The target is an FeS cluster biogenesis domain-containing protein from Persicobacter, possibly represented here by a single domain, and the binder is a 123-residue nanobody.

Target sequence: MEPIKITEKAVAFIKEAFESKKVPEGYVLRVGAKGGGCSGVNTYLGFDKIKEDDKEFVIEGLQVVVQKKEMMFLIGKKLDYVEEGELKGFVFE

Starting nanobody sequence: QVQLVETGGGLVQAGGSLRLSCVASGGTFTINQAGWFRQAPGKERDFVAGISLRSSTTYYQDSVKGRFTISRDNAKNTVYLQMNSLKPEDTAVYYCKAAVGDDDPGGLGVFVWGRGTLVTVSS

Computed backbone of the complex, before any changes:
């Protein structure tokens, strides 16, 4: 079961970033989250090696890892790429 | 872990001024894009002002142009909103939004929200 949804737009920008950052072989997409307070969860998105305490997923063709202890903070979230005026980037909704 | 904390809210009379600050803490990072949003009681959260350091560009909702100024202090990792000529309709909870985590070697940056700071403008 996938912990998060990832939009087609977000997938496209992630793939572009994988190439432009010259991501080393063996690195996959890491999605992180920790309890952040009143408005929600502090999130992380990046490329990283798989670690011992990770759960692995394939989401929209992307290899994704999440630390087991962080899973509960991510369930039901959607990763998107948004443009709000000139503010452009990834969000978790 | 990155957190955004807004400060500077409070009660002010119409015509007055406040300066809001948004401090990013919890790690080493650079804010490349940030904005202020506000939510009045019973309303949707609205864009107020934005800043992109990459293009050196600022953006403002029409109703605040000429009264509000967004700025950033790179050395302090802080984004400001100077609010002048305040009106009762500016009353809202003001939220900072910023892209954080861009500086990590593998990081992609994700926009995060602050907790908000209440601004009340009395007549």
């Amino acid at each position: 079961m996938e912990p998060i949804k990832i939009t087609e737009k977000a997938v496209a920008f992630i793939k572009e970033a994988f190439e432009s950052k010259k991501v080393p072989e063996g690195y996959v997409l890491r999605v992180g989250a920790k309890g952040g307070g009143c408005s929600g969860v502090n999130t992380y998105l990046g490329f990283d090696k798989i670690k011992e305490d990770d759960k692995e997923f394939v989401i929209e063709g992307l290899q994704v890892v999440v630390q087991k202890k962080e899973m509960m903070f991510l369930i039901g979230k959607k990763l998107d790429y948004v443009e709000e005026g000139e503010l452009k980037g990834f969000v978790f909704e | 872990q990155v957190q955004l904390v807004e400060t500077g809210g409070g009660l002010v009379q119409a015509g007055g001024s406040l300066r809001l600050s948004c401090v990013a803490s919890g790690g080493t990072f650079t804010i490349n894009q940030a904005g202020w949003f506000r939510q009045a009681p019973g309303k949707e959260r609205d864009f107020v002002a934005g800043i992109s350091l990459r293009s050196s560009t600022t953006y403002y909702q029409d109703s605040v142009k000429g009264r509000f100024t967004i700025s950033r202090d790179n050395a302090k990792n802080t984004v400001y909103l100077q609010m002048n000529s305040l009106k009762p309709e500016d009353t809202a909870v003001y939220y900072c939004k910023a892209a954080v985590g861009d500086d990590d070697p593998g990081g992609l940056g994700v926009f995060v929200w602050g907790r908000g700071t209440l601004v009340t403008v009395s007549s």

The site comprises the target strands around Leu45 and Phe90, the helix bearing Lys21 with its following loop, and the turn from Glu84 to Leu87. The nanobody's CDR3 forms backbone hydrogen bonds with both strands, while its CDR1, CDR2 and framework meet the turn. Numbering is sequential along each chain, not by antibody convention.

All structures, and all judgements of whether binding rises, falls or holds, are computed rather than measured. Each step modifies the parent, the best design so far, and only an improvement is carried forward.

## Step 1: Position 104

The replacement p.Asp104Ser may leave the binder about as potent as the parent, by prediction. Both side chains only graze target Tyr44, suggesting that the negative charge at this CDR3 position contributes little.

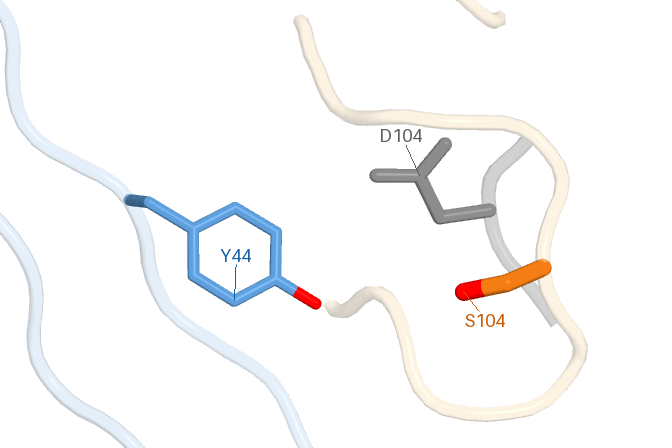
The p.Asp104Ser replacement beside target Tyr44, with the old side chain gray, the new one orange and target residues blue. The close-ups each come from a single predicted structure, whose polar contacts are dashed; some don't hold up in repeat predictions, and the text doesn't count them.

## Step 2: Positions 34 and 108

Given p.Ala34Ile/p.Leu108Val, the binder is predicted to bind far worse. In the parent, Ala34 merely brushes target Leu87, whereas Leu108 rests against target Lys21, Leu45, Gly46, Phe47 and Phe90. The variant cannot be placed reliably. A shorter valine may underfill that largely hydrophobic pocket, although the bulkier Ile34 could also be responsible.

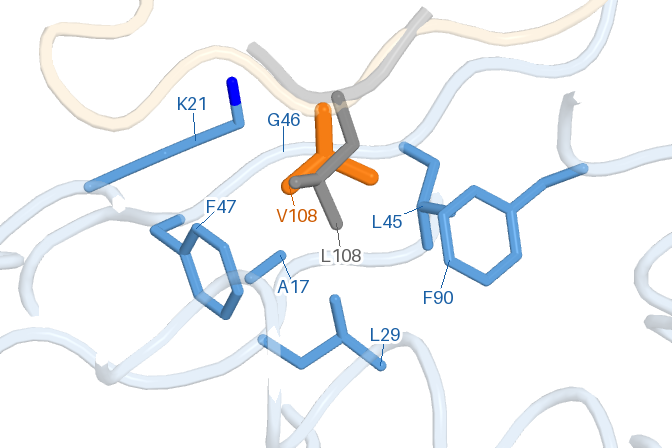
The p.Leu108Val replacement among target Lys21, Leu45, Phe47 and Phe90.

## Step 3: Positions 33 and 111

Versus the parent, p.Gln33Thr/p.Phe111Val is expected to bind worse. Thr33 still touches target Leu87 but lacks the glutamine's hydrogen bond to the Lys88 backbone. Val111 keeps the backbone bond to target Phe90 and the contact with Gly89, but no longer covers Leu87 and Lys88. Either shortening could account for the decline.

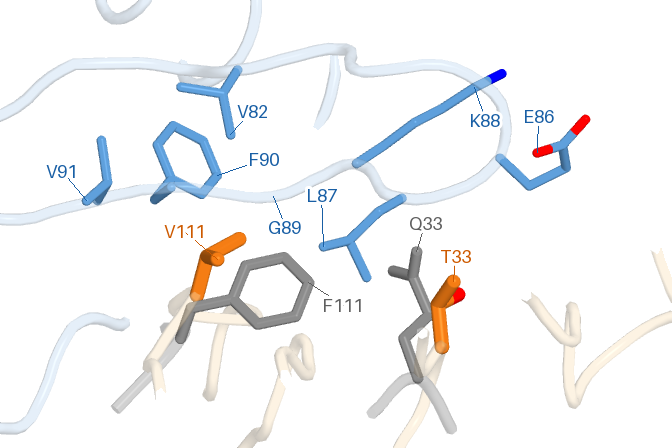
The p.Gln33Thr/p.Phe111Val replacements near target Leu87, Lys88, Gly89 and Phe90.

## Step 4: Positions 106 and 108

Modelling places p.Gly106His/p.Leu108Phe roughly level with the parent. His106 retains the backbone bond to target Phe47 and adds packing against Pro24, Tyr27 and Phe47. Phe108 keeps the leucine's contacts and also reaches target Ala17. Both rings appear to fit, yet the extra contact brings no net gain, and opposing effects cannot be excluded.

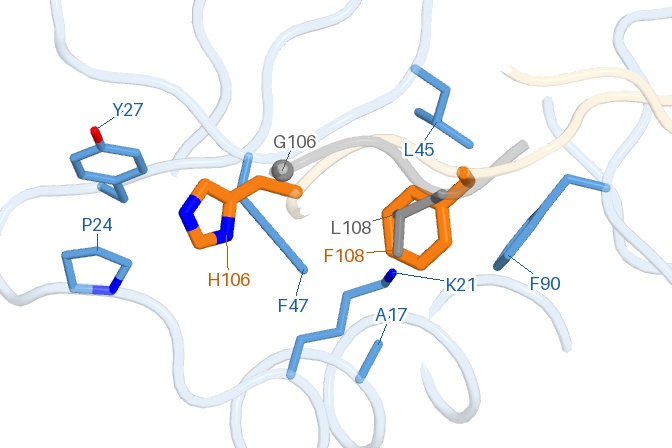
The p.Gly106His/p.Leu108Phe replacements with target Ala17, Lys21, Pro24, Tyr27 and Phe47.

## Step 5: Positions 110 and 112

For p.Val110Ala/p.Val112Thr, predicted affinity is diminished. Val110 lies against target Val91 and Phe92, while the smaller alanine touches Phe90 and Phe92 and loses Val91. Thr112 makes only a marginal new contact with target Asn42. Reduced hydrophobic cover at 110 is a plausible cause, though it is not tested alone.

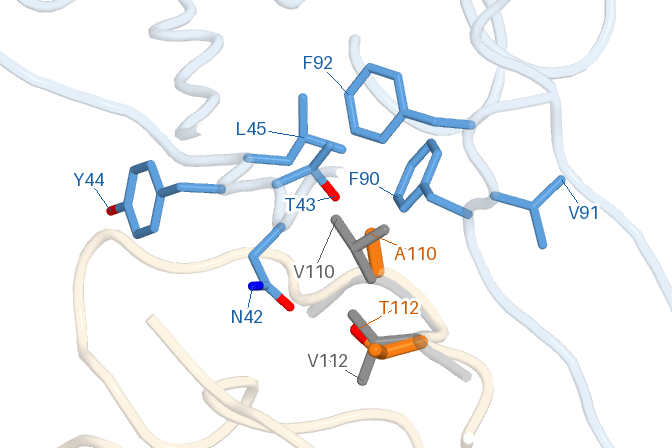
The p.Val110Ala/p.Val112Thr replacements near target Asn42, Phe90, Val91 and Phe92.

## Step 6: Positions 58 and 104

The pair p.Thr58Ile/p.Asp104Glu is predicted to render the binder more potent, and the variant becomes the parent. Neither residue at 58 contacts the target steadily, and Glu104 skims target Tyr44 as the aspartate does. Binder Tyr59 gains packing on target Gly85, hinting at an adjustment of CDR2, but the replaced residues' own contacts do not explain the gain.

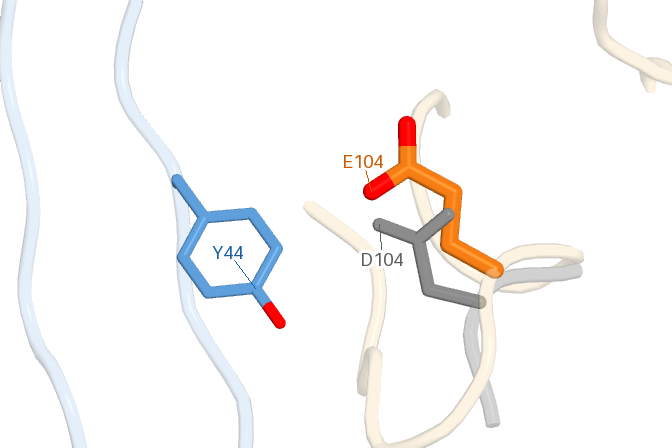
The p.Asp104Glu replacement beside target Tyr44.

## Step 7: Position 35

With p.Gly35Arg, the binder is expected to bind far worse. The glycine scarcely meets target Leu87, while arginine packs against it and hydrogen-bonds to the Glu84 backbone. However, binder Phe37 loses target Glu84 and Leu87, and binder Phe47 loses Gly85. The long side chain probably wedges the turn away from the framework.

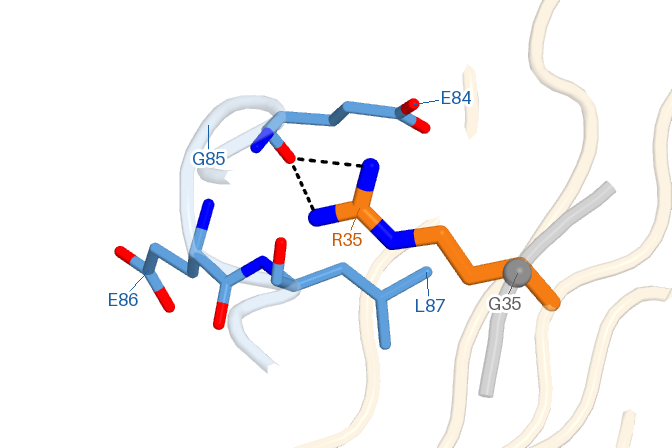
The p.Gly35Arg replacement against target Glu84 to Leu87.

## Step 8: Position 111

Relative to the parent, p.Phe111Pro binds far worse in the prediction, with no dependable binding geometry. The parent's Phe111 covers target Leu87, Lys88, Gly89 and Val91 and pairs its backbone with Phe90. Proline has neither the aromatic ring nor an amide hydrogen, so it likely disrupts both packing and strand pairing.

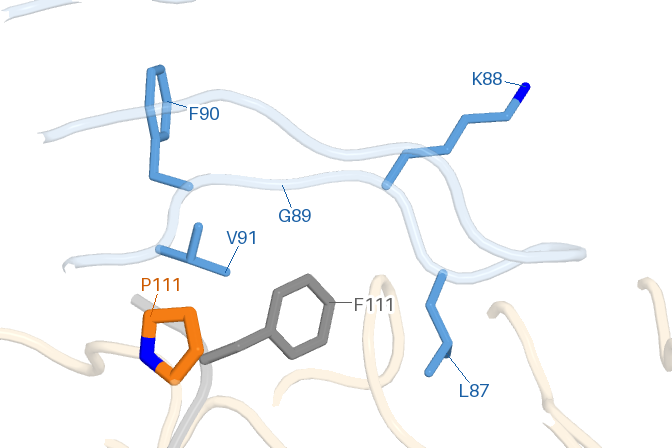
The p.Phe111Pro variant laid onto the parent's pose, with target Leu87 to Val91.

## Step 9: Positions 55 and 109

The computed ranking puts p.Ser55Tyr/p.Gly109Leu far below the parent. Tyr55 loses the serine's faint contact with target Glu86. Leu109 forms a backbone bond with target Phe90, while binder Val110 shifts from Val91 to Phe90. These changes hardly explain so large a loss, though CDR3 may depend on glycine's flexibility at 109.

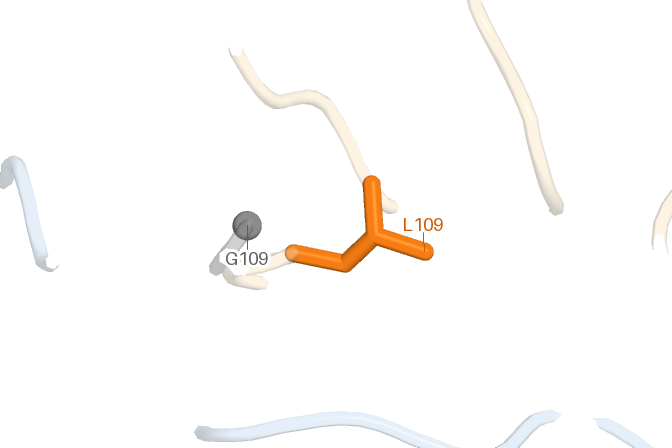
The p.Gly109Leu replacement, with no target residue near enough to be drawn.

## Step 10: Positions 104 and 111

Predicted affinity for p.Glu104Gly/p.Phe111Pro is greatly diminished, and no trustworthy complex emerges. Glu104 offers only a glancing contact with target Tyr44, whereas Phe111 lies along the strand around Phe90. The proline alone has this effect in step 8, so little can be learned about glycine at 104.

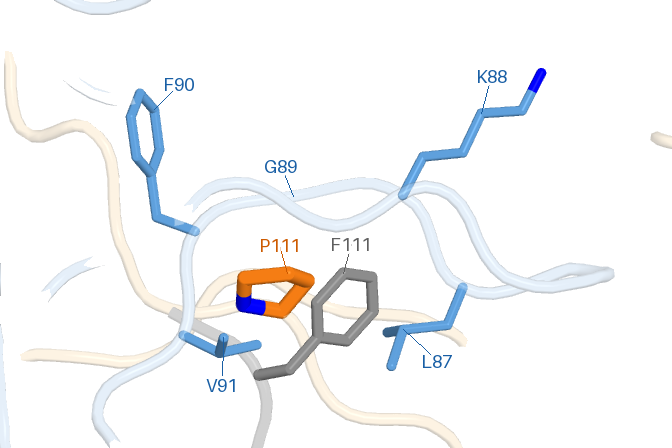
The p.Phe111Pro replacement with target Leu87 to Val91.

## Step 11: Position 97

The replacement p.Lys97Val is predicted to make the binder less potent. Lys97 forms a salt bridge with target Glu84, whereas valine is short and uncharged and only brushes Leu87. Binder Val110 also loses target Val91. This single change suggests that pairing a positive charge with Glu84 is useful.

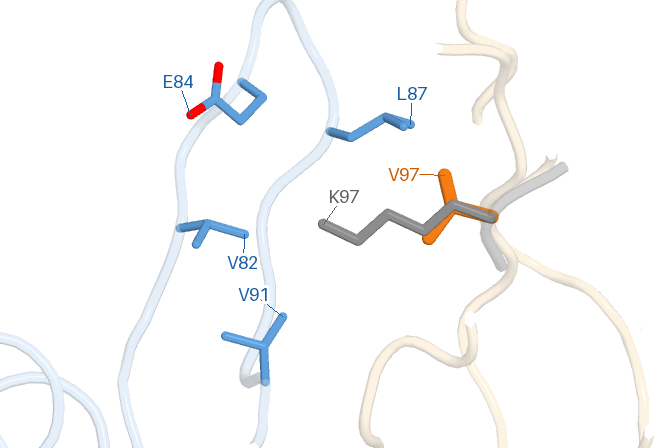
The p.Lys97Val replacement near target Val82, Glu84, Leu87 and Val91.

## Step 12: Positions 106 and 111

If given p.Gly106Tyr/p.Phe111Val, the binder is expected to bind far worse. Tyr106 keeps the backbone bond to target Phe47 and adds packing on Val23, Pro24, Tyr27 and Phe47. Val111 again gives up target Leu87 and Lys88, and binder Val110 loses Val91. The parallel with step 3 implicates the valine, without isolating it.

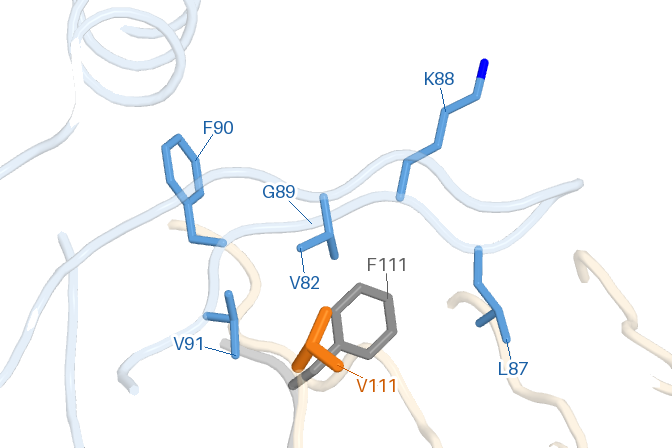
The p.Phe111Val replacement with target Val82 and Leu87 to Val91.

## Step 13: Positions 50 and 59

Against the parent, p.Gly50Tyr/p.Tyr59Phe shows weaker modelled binding. Where glycine hardly reaches target Leu87, Tyr50 packs on Glu86 and Leu87 and bonds to the Glu86 backbone. Phe59 keeps target Glu86 but loses Gly85. Binder Gln33 also loses its bond to target Lys88, and binder Phe47 its contact with Gly85. Added bulk may displace the turn, though the missing hydroxyl at 59 could contribute.

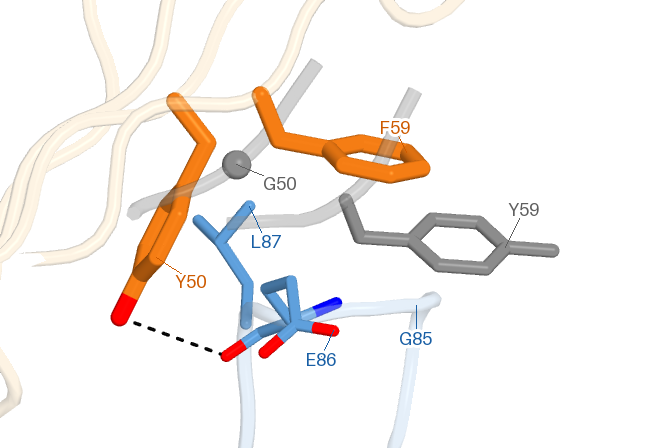
The p.Gly50Tyr/p.Tyr59Phe replacements beside target Gly85, Glu86 and Leu87.

## Step 14: Positions 57 and 111

The prediction places p.Thr57Ser/p.Phe111Val far beneath the parent. Thr57 packs against and hydrogen-bonds to target Glu86, and serine maintains neither interaction despite keeping a hydroxyl. Val111 retains target Gly89 and the backbone bond to Phe90, but relinquishes Leu87, Lys88 and Val91. Both losses may matter.

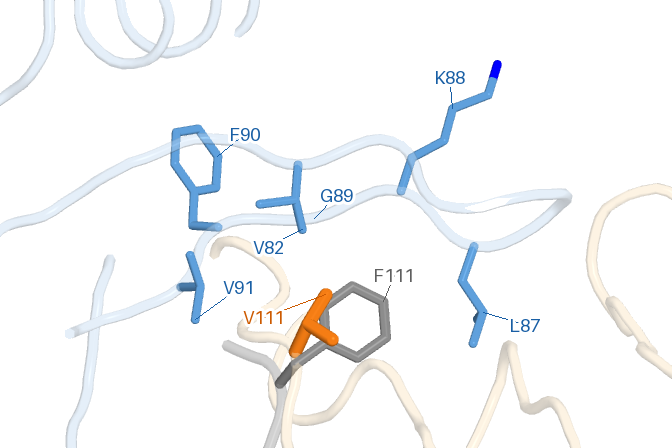
The p.Phe111Val replacement near target Leu87, Lys88, Gly89, Phe90 and Val91.

## Step 15: Position 108

With p.Leu108Tyr, computed affinity is sharply reduced, and the binder finds no convincing position. Tyrosine differs only by a hydroxyl from the phenylalanine accommodated, alongside His106, in step 4. The pocket lined by target Leu45, Phe47 and Phe90 probably offers that polar group neither room nor a partner.

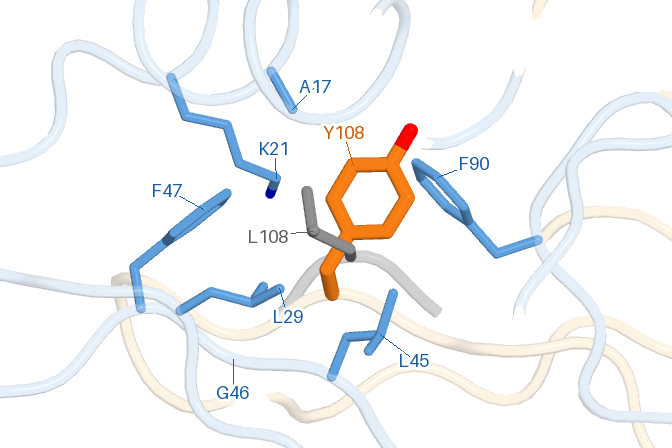
The p.Leu108Tyr replacement among target Ala17, Leu29, Leu45, Phe47 and Phe90.

## Step 16: Positions 97 and 108

The pair p.Lys97His/p.Leu108Asp is predicted to leave the binder far less potent, without a credible bound arrangement. Histidine, shorter and mostly neutral, is a poor substitute in the salt bridge to target Glu84. Aspartate would bury a charge where leucine meets target Leu45, Phe47 and Phe90. The two effects cannot be separated.

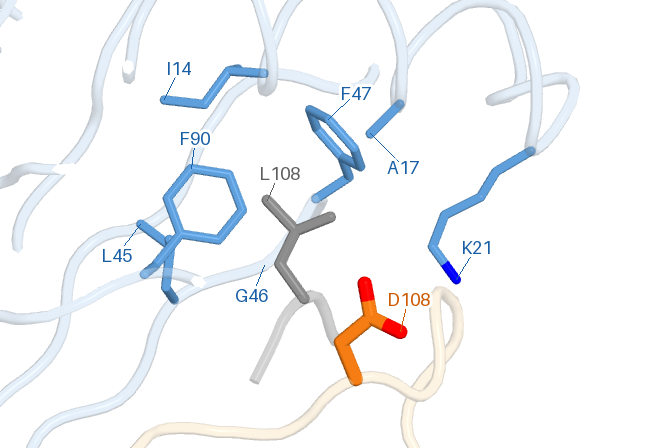
The p.Leu108Asp replacement laid onto the parent's pose, with target Ile14, Lys21, Leu45, Phe47 and Phe90.

## Step 17: Positions 50 and 51

Carrying p.Gly50Arg/p.Ile51Leu, the binder is expected to bind much worse. Like the tyrosine of step 13, Arg50 packs on target Glu86 and Leu87 and bonds to the Glu86 backbone. Leu51 loses the isoleucine's slight contact with target Leu87, and binder Tyr59 loses Gly85. Crowding at 50 would fit both steps, although each includes a second replacement.

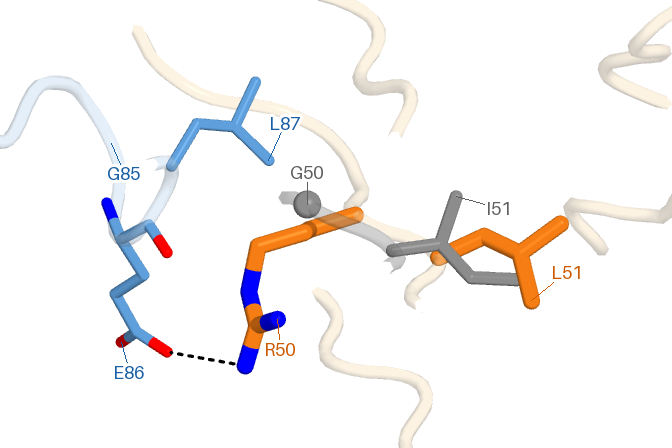
The p.Gly50Arg/p.Ile51Leu replacements beside target Gly85, Glu86 and Leu87.

## Step 18: Positions 52 and 106

Versus the parent, p.Ser52Asn/p.Gly106Tyr is predicted to bind better, and it becomes the new parent. Serine barely reaches target Glu86, but Asn52 packs against it and hydrogen-bonds to its backbone. Tyr106 adds contact with target Val23, Pro24, Tyr27 and Phe47, a surface well suited to an aromatic ring, and binder Gly107 gains a bond to Lys21. Either replacement may supply the gain, but the tyrosine's presence here strengthens the case against Val111 in step 12.

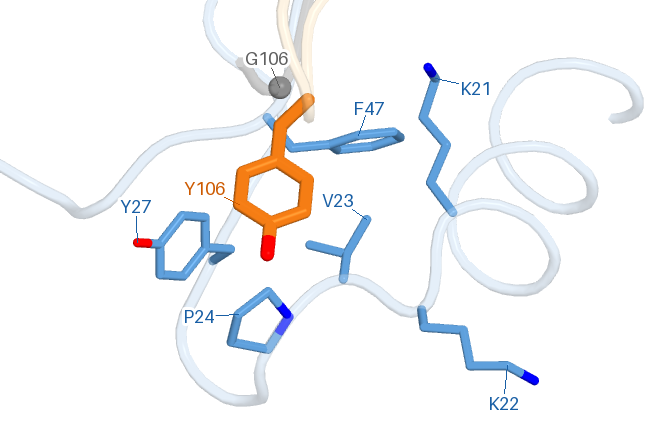
The p.Gly106Tyr replacement with target Lys21, Val23, Pro24, Tyr27 and Phe47.

## Step 19: Position 59

Modelling ranks p.Tyr59Asp above the parent, and the replacement is retained. Both side chains pack against target Glu86. The contacts do not explain the improvement, particularly as aspartate brings a negative charge near a glutamate.

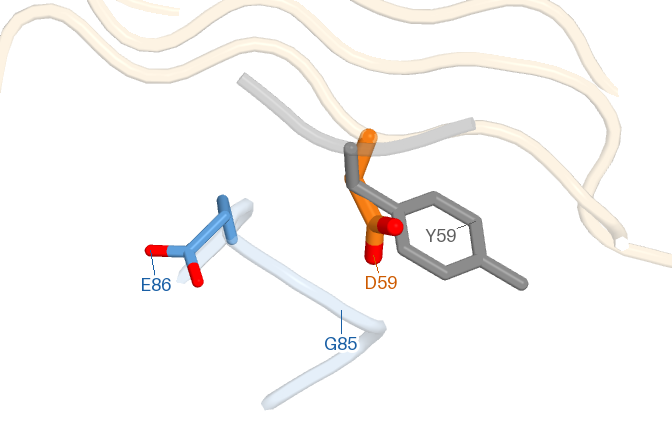
The p.Tyr59Asp replacement beside target Gly85 and Glu86.

## Requirements of the site

The best design carries p.Ser52Asn/p.Thr58Ile/p.Tyr59Asp/p.Asp104Glu/p.Gly106Tyr. Its interface is modelled with confidence, and its predicted binding is far better than that of the starting nanobody.

Final sequence: QVQLVETGGGLVQAGGSLRLSCVASGGTFTINQAGWFRQAPGKERDFVAGINLRSSTIDYQDSVKGRFTISRDNAKNTVYLQMNSLKPEDTAVYYCKAAVGDDEPYGLGVFVWGRGTLVTVSS

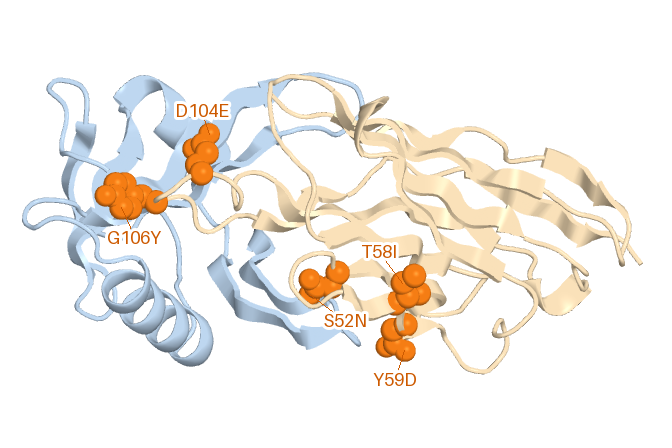
The final complex, with the target pale blue, the binder pale orange and side chains that differ from the start as orange spheres.

The predictions favor a CDR3 whose residues 106, 108 and 111 pair by backbone with target Phe47, Leu45 and Phe90, respectively. Binder position 108 suits a sizeable nonpolar side chain, leucine or possibly phenylalanine. Position 111 suits phenylalanine, which reaches target Leu87 and Lys88, and position 97 suits lysine, opposite Glu84. Evidence from paired replacements also supports valine at 110 and tyrosine at 106, the latter facing target Pro24 and Tyr27.

Around the target's turn, the favored designs offer polar side chains: Gln33 bonding to the Lys88 backbone, and Asn52 and Thr57 bonding to Glu86. None is tested alone, while Asp59 helps on its own for reasons that remain unclear.

The predictions disfavor proline and probably valine at 111, tyrosine and probably valine or aspartate at 108, and loss of the lysine at 97. They also favor keeping glycine at 35 and, less certainly, at 50 and 109, where larger residues form new hydrogen bonds yet appear only in designs predicted to bind more weakly.